# A nanobody against a putative pterin-4-alpha-carbinolamine dehydratase

A helical glutamate offered its negative charge to the binder at a site otherwise rich in alanine and hydrophobic side chains. The target was a putative pterin-4-alpha-carbinolamine dehydratase from Pseudomonadota, and the binder was a nanobody. Nothing here was measured: the structures and all effects on binding came from computational prediction.

Target sequence: MISKLTASERQAALAALPLWAEIPDRDAIHRSLRFKDFNAAFAFMTRVALMAEKMDHHPEWSNVYNRVDITLSTHDAGGLSERDLALAQFIDAAAPE

Starting nanobody: EVQLVESGGGLVQAGGSLRLSCAASGRTSSLLTMGWFRQAPGKERTFVARIWVKIGIAYYADSVKGRFTISRDNAKNTVYLQMNSLKPEDTAIYYCAAEDLRYLNGEPVYWGQGTQVTVSS

Folding the sequences together gives this model.
Amino acid sequence: MISKLTASERQAALAALPLWAEIPDRDAIHRSLRFKDFNAAFAFMTRVALMAEKMDHHPEWSNVYNRVDITLSTHDAGGLSERDLALAQFIDAAAPE
Amino acid sequence: EVQLVESGGGLVQAGGSLRLSCAASGRTSSLLTMGWFRQAPGKERTFVARIWVKIGIAYYADSVKGRFTISRDNAKNTVYLQMNSLKPEDTAIYYCAAEDLRYLNGEPVYWGQGTQVTVSS
Repeated sequence: MISKLTASERQAALAALPLWAEIPDRDAIHRSLRFKDFNAAFAFMTRVALMAEKMDHHPEWSNVYNRVDITLSTHDAGGLSERDLALAQFIDAAAPE
Repeated sequence: EVQLVESGGGLVQAGGSLRLSCAASGRTSSLLTMGWFRQAPGKERTFVARIWVKIGIAYYADSVKGRFTISRDNAKNTVYLQMNSLKPEDTAIYYCAAEDLRYLNGEPVYWGQGTQVTVSS
């Protein structure tokens, strides 16, 4: 069973993931990304989707044209878990600079 | 590819200390975690400790909590396992292991050759 991050672990994770922000009143993190066009946004989402399926851990996300909004949390843990840390770092590596 | 090289093993009396090192080389920028597993003769390999390389969060097996400390030096791509209050039960080959964001499946993808730790009474 996946455990929720402790308070101190959560703070260390947020400090190391500066492109992600806490969501008020929820144990989750959020990042908004903007791309050149829809093709770029969709290609990025496709890369993330393939990894999410391999991990059996999927983001809450939406796409409008060139914008992708991503929220990470672990339902089974009731909040942020190590799975969210792995996927966040993958997303940061996959995103354009 | 990533190569992991352990060092620091040896023979030590019960109650003593050792510090293991694991240096990573190659394409290390995608490493997520580095850590240690151990295997006693005739036993299966078991988890000891791991650390999130970028984030710094560490996790330990219950059998070593409070005695072992894992730490990192990201400039050298090296992790350390400080082993204090060693017991004969800690005798094993210690393997460095790493997870990589390119191969996420919940298991380490890279393994070192191992370093022998022997704790005499």

Numbering ran sequentially along each chain, without an antibody scheme. The glutamate was the target's E82, which formed a salt bridge with R50 and a hydrogen bond with W52, both in the nanobody's CDR2 loop. CDR1 lay against the target's A86 and Q89, while CDR3 reached M51, M55 and F90. Each variant carried one replacement and was compared with the parent, the best design up to that point.

## CDR3 beside the target's F90

The replacement L101Y put tyrosine in place of a CDR3 leucine that rested on the target's F90. In silico, this variant underperformed the parent by a wide margin. No reliable binding pose emerged, perhaps because the rigid ring needed more room than the spot allowed.

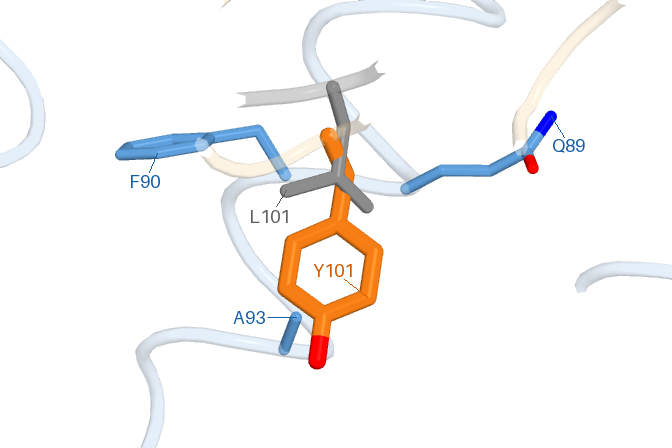
L101Y near the target's Q89, F90 and A93, with the old side chain gray, the new one orange and target residues blue. Each close-up shows one of several predicted models, with close polar atoms joined by dashes; the text counts only contacts that most of the models share.

L101M exchanged the same leucine, with its F90 contact, for methionine. The variant outperformed in silico and became the parent. M101 lay against the target's Q89 instead, suggesting that a flexible, unbranched chain settled more easily along this helix.

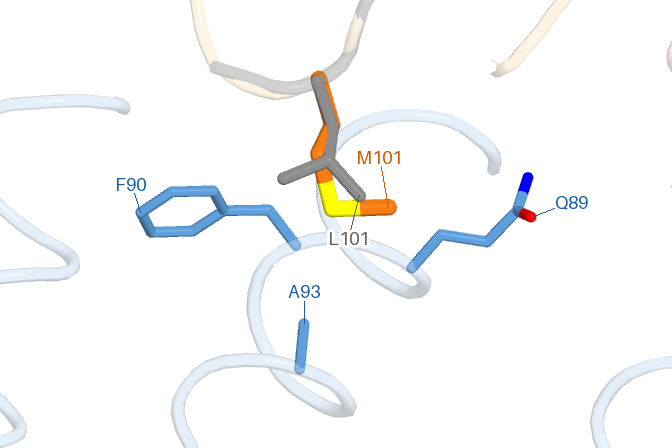
L101M with the target's Q89, F90 and A93.

## CDR2 and CDR1 across the helices

In CDR2, I57Q replaced an isoleucine that leaned on the target's E9. The result was severe underperformance in silico, with no dependable pose. The isoleucine probably covered the glutamate's nonpolar stem, a job less suited to a polar amide.

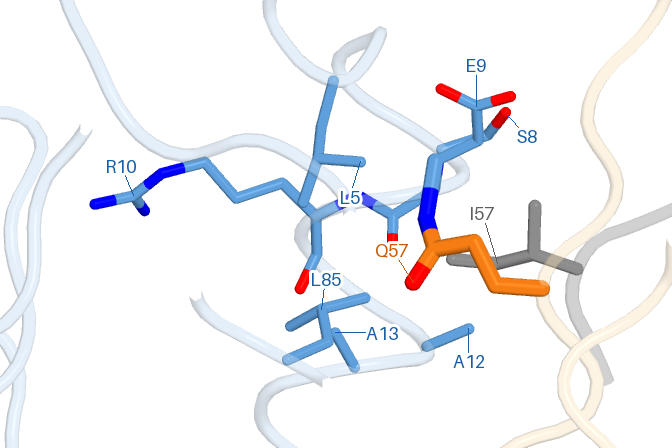
I57Q among target residues including L5, E9, A12 and L85.

The nanobody's L32, in CDR1, touched the target's A86 and Q89, and L32Y made it aromatic. This variant greatly underperformed in silico and could not be placed with confidence. Alanine lets a partner approach the helix closely, so a larger ring may have pushed the surfaces apart.

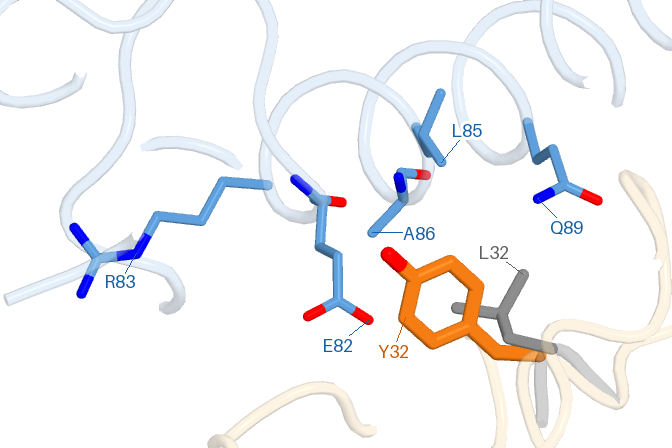
L32Y overlaid on the parent's pose, near the target's E82, L85, A86 and Q89.

K54H changed a lysine in the nanobody's CDR2 that only grazed the target's A16 and Q89. It underperformed heavily in silico, leaving the pose uncertain. Such faint original contacts did not explain so large a loss.

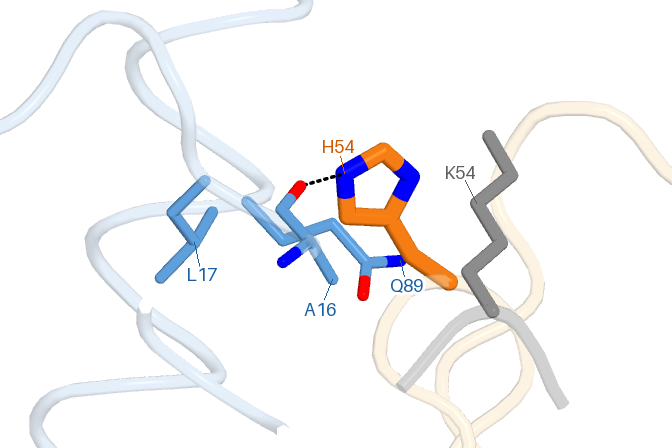
The nanobody's K54H beside the target's A16, L17 and Q89.

Y59G removed a CDR2 side chain that spanned the target's E9 and E82. In silico the variant underperformed drastically, and no convincing complex formed. Glycine presumably gave up the ring's broad contact surface and may also have loosened the backbone.

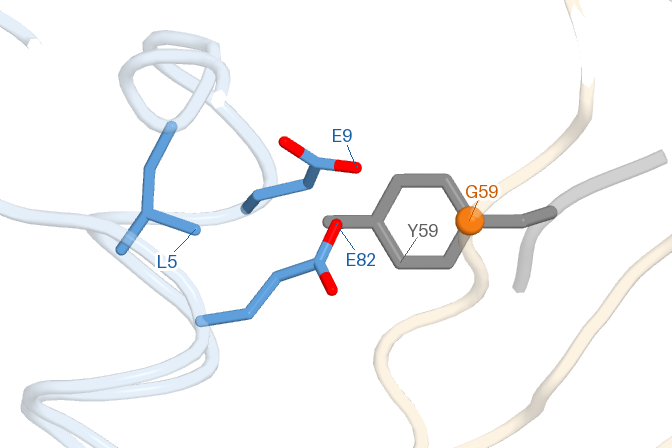
Y59G with the target's L5, E9 and E82.

## CDR3 at the target's Q89

M101R substituted arginine for the parent's methionine, which lay on the target's Q89. The variant markedly underperformed in silico, without a trustworthy pose. Both side chains are long and flexible, so the likely difficulty was a bulky, charged tip near the target's nonpolar F90 and A93.

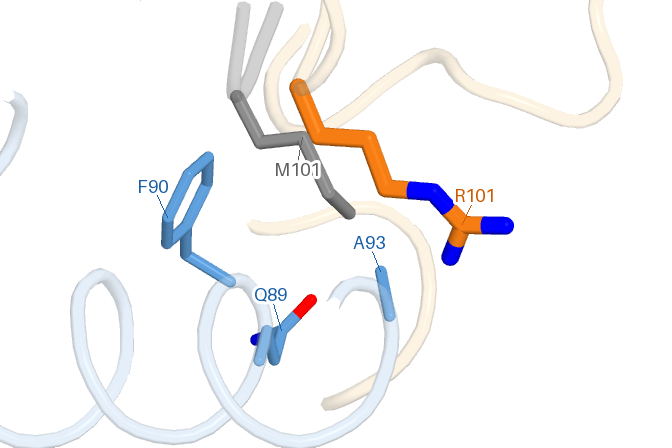
M101R near the target's Q89, F90 and A93.

## The nonpolar patch and the surroundings of E82

The nanobody's I55, in CDR2, now covered the target's A12, A13, A16 and L85, and I55V shortened it by a carbon. This variant underperformed in silico. Valine kept the alanines but no longer reached L85, and the nanobody's Y59 lost touch with the target's E9. The extra carbon seemed to help bridge the two helices.

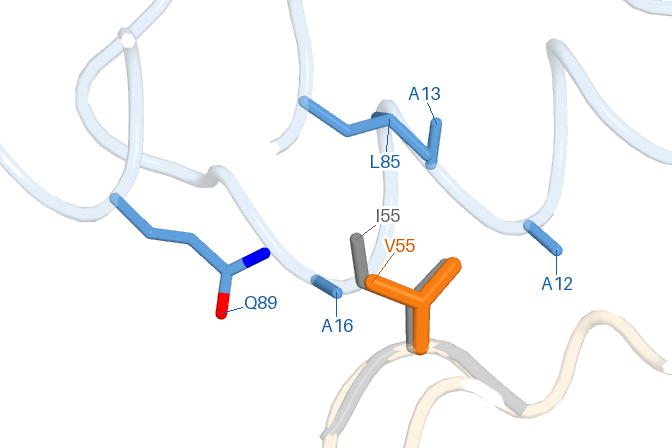
I55V with the target's A12, A13, A16, L85 and Q89.

W52K replaced the CDR2 tryptophan that hydrogen-bonded to the target's E82 and pressed against E82, L85 and A86. Underperformance in silico was pronounced, and the pose became unreliable. Lysine could in principle pair with glutamate, but it probably could not stand in for a broad ring that supplied both packing and a hydrogen bond.

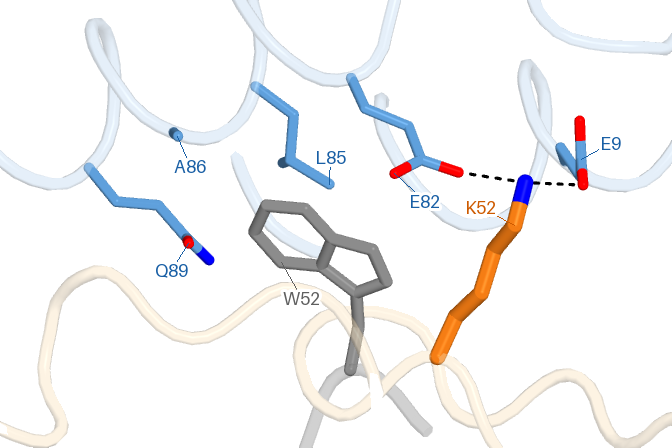
W52K near the target's E9, E82, L85, A86 and Q89.

I55E brought glutamate to the nanobody position that covered the target's A12, A13, A16 and L85. It greatly underperformed the parent in silico and yielded no credible pose. A carboxylate here would likely have shed water without gaining a charged partner, a harsher change than shortening to valine.

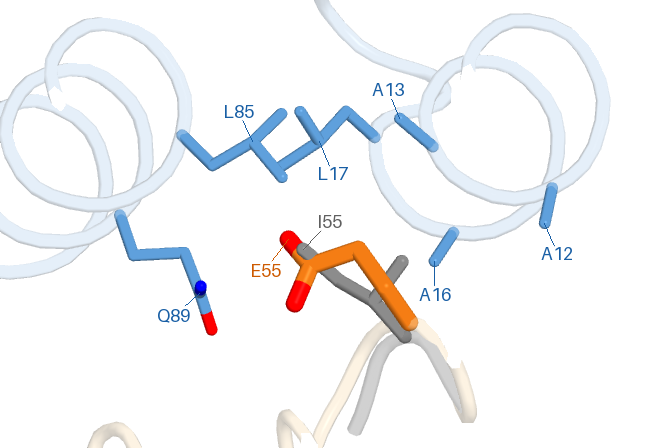
I55E overlaid on the parent's pose, near the target's A12, A13, A16 and L85.

With R50S, serine took over from the CDR2 arginine that formed the salt bridge to the target's E82. The variant underperformed sharply in silico, and its placement was doubtful. Short and neutral, serine presumably left the partly covered glutamate without a countercharge.

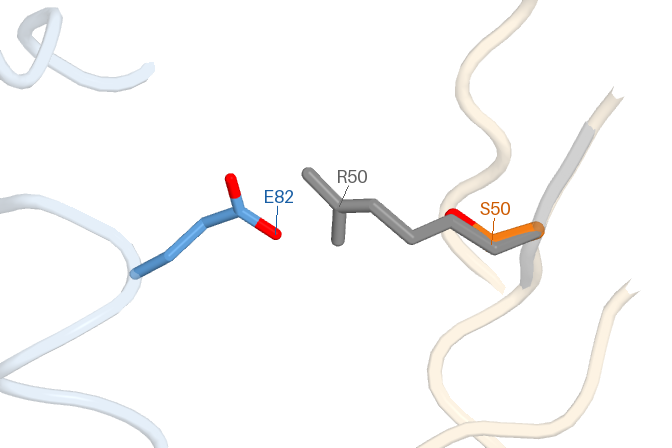
R50S overlaid on the parent's pose, with the target's E82.

L32F tested phenylalanine where the CDR1 leucine met the target's A86 and Q89. In silico, it underperformed by a large margin and gave no secure pose. Since tyrosine had fared similarly, the ring itself was a likelier obstacle than the hydroxyl.

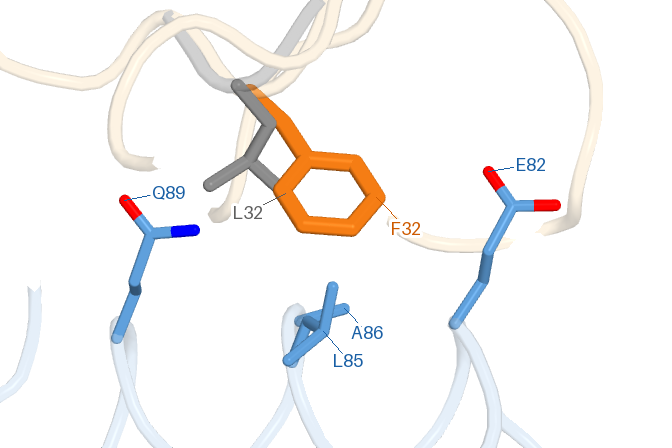
L32F overlaid on the parent's pose, near the target's E82, L85, A86 and Q89.

## The two flanks of the interface

R102Y replaced a CDR3 arginine that merely brushed the target's M51. The variant outperformed in silico and was carried forward as the parent. Y102 rested on the target's F90, and the neighbouring M101 gained contact with the target's A93. An aromatic ring plausibly suited this hydrophobic surface better than a charged group did.

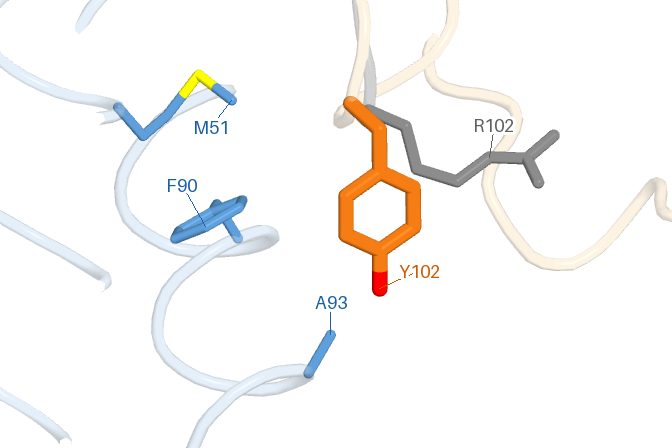
R102Y with the target's M51, F90 and A93.

On the CDR2 flank, I57V trimmed the isoleucine lying on the target's E9. This variant underperformed substantially in silico. Valine still touched E9, but the nanobody's distant M101 lost the target's Q89. The binder may have shifted slightly, although the contacts did not fully account for the size of the drop.

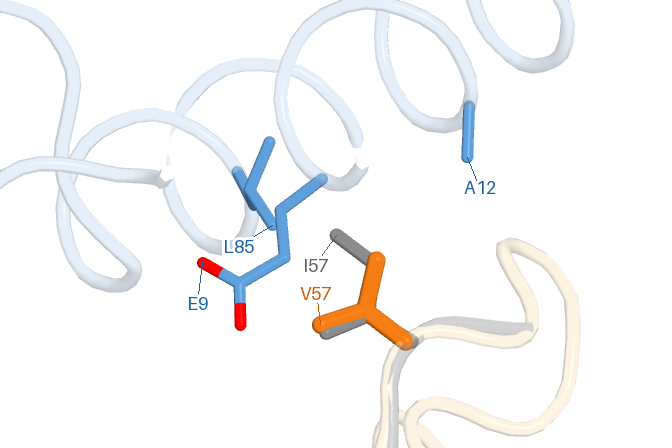
I57V near the target's E9, A12 and L85.

M101I put isoleucine in place of the CDR3 methionine, which by then touched the target's Q89 and A93. In silico the variant underperformed. I101 kept Q89 and met F90 but lost A93. Together with the leucine result, this suggested that shorter, branched chains fitted less well than methionine.

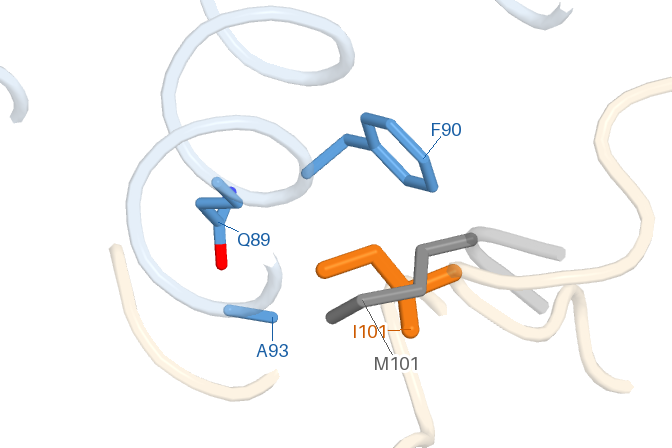
M101I with the target's Q89, F90 and A93.

L104Y enlarged a CDR3 leucine that at this stage contacted the target's M55. The variant outperformed the parent in silico and took its place. Y104 retained M55 and also reached the target's A86, so the longer ring apparently filled available space between the two helices.

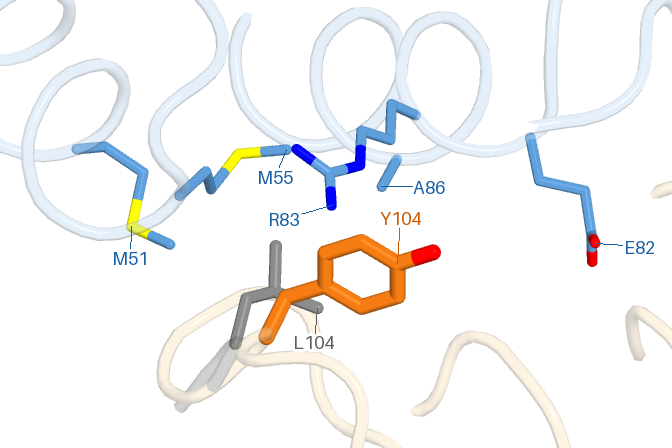
L104Y near the target's M51, M55, E82, R83 and A86.

## The complex as a whole

The best design combined L101M, R102Y and L104Y, all in CDR3. It far outperformed the starting nanobody in silico, and its interface was predicted with confidence.

Final nanobody: EVQLVESGGGLVQAGGSLRLSCAASGRTSSLLTMGWFRQAPGKERTFVARIWVKIGIAYYADSVKGRFTISRDNAKNTVYLQMNSLKPEDTAIYYCAAEDMYYYNGEPVYWGQGTQVTVSS

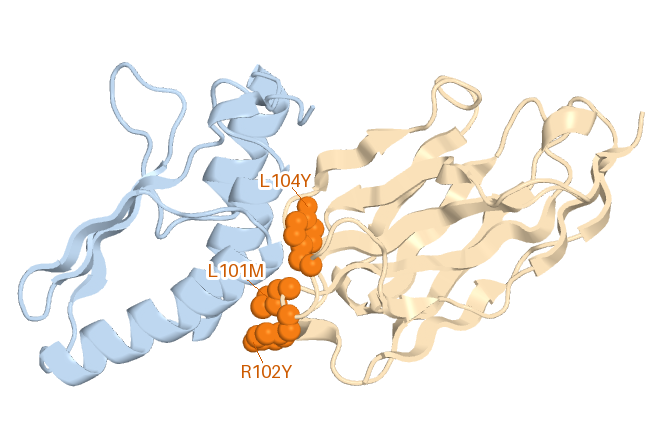
The final complex, with the target pale blue, the nanobody pale orange and the changed side chains as orange spheres.

Around the target's E82, the predictions favored keeping the nanobody's R50 for charge pairing, W52 for hydrogen bonding and packing, and Y59 for a ring extending to E9. They preferred isoleucine at binder position 55, over the target's alanine patch and L85, and at position 57, against E9. Leucine suited binder position 32, facing A86 and Q89, and lysine was preferred to histidine at position 54 for unclear reasons.

In CDR3, the predictions favored a flexible, uncharged methionine at 101 along the target's Q89 and A93, a tyrosine at 102 against F90, and another at 104 between M55 and A86. They argued against rings at binder positions 32 and 101, charge at 55 and 101, a polar amide at 57, and smaller side chains in place of the established CDR2 contacts.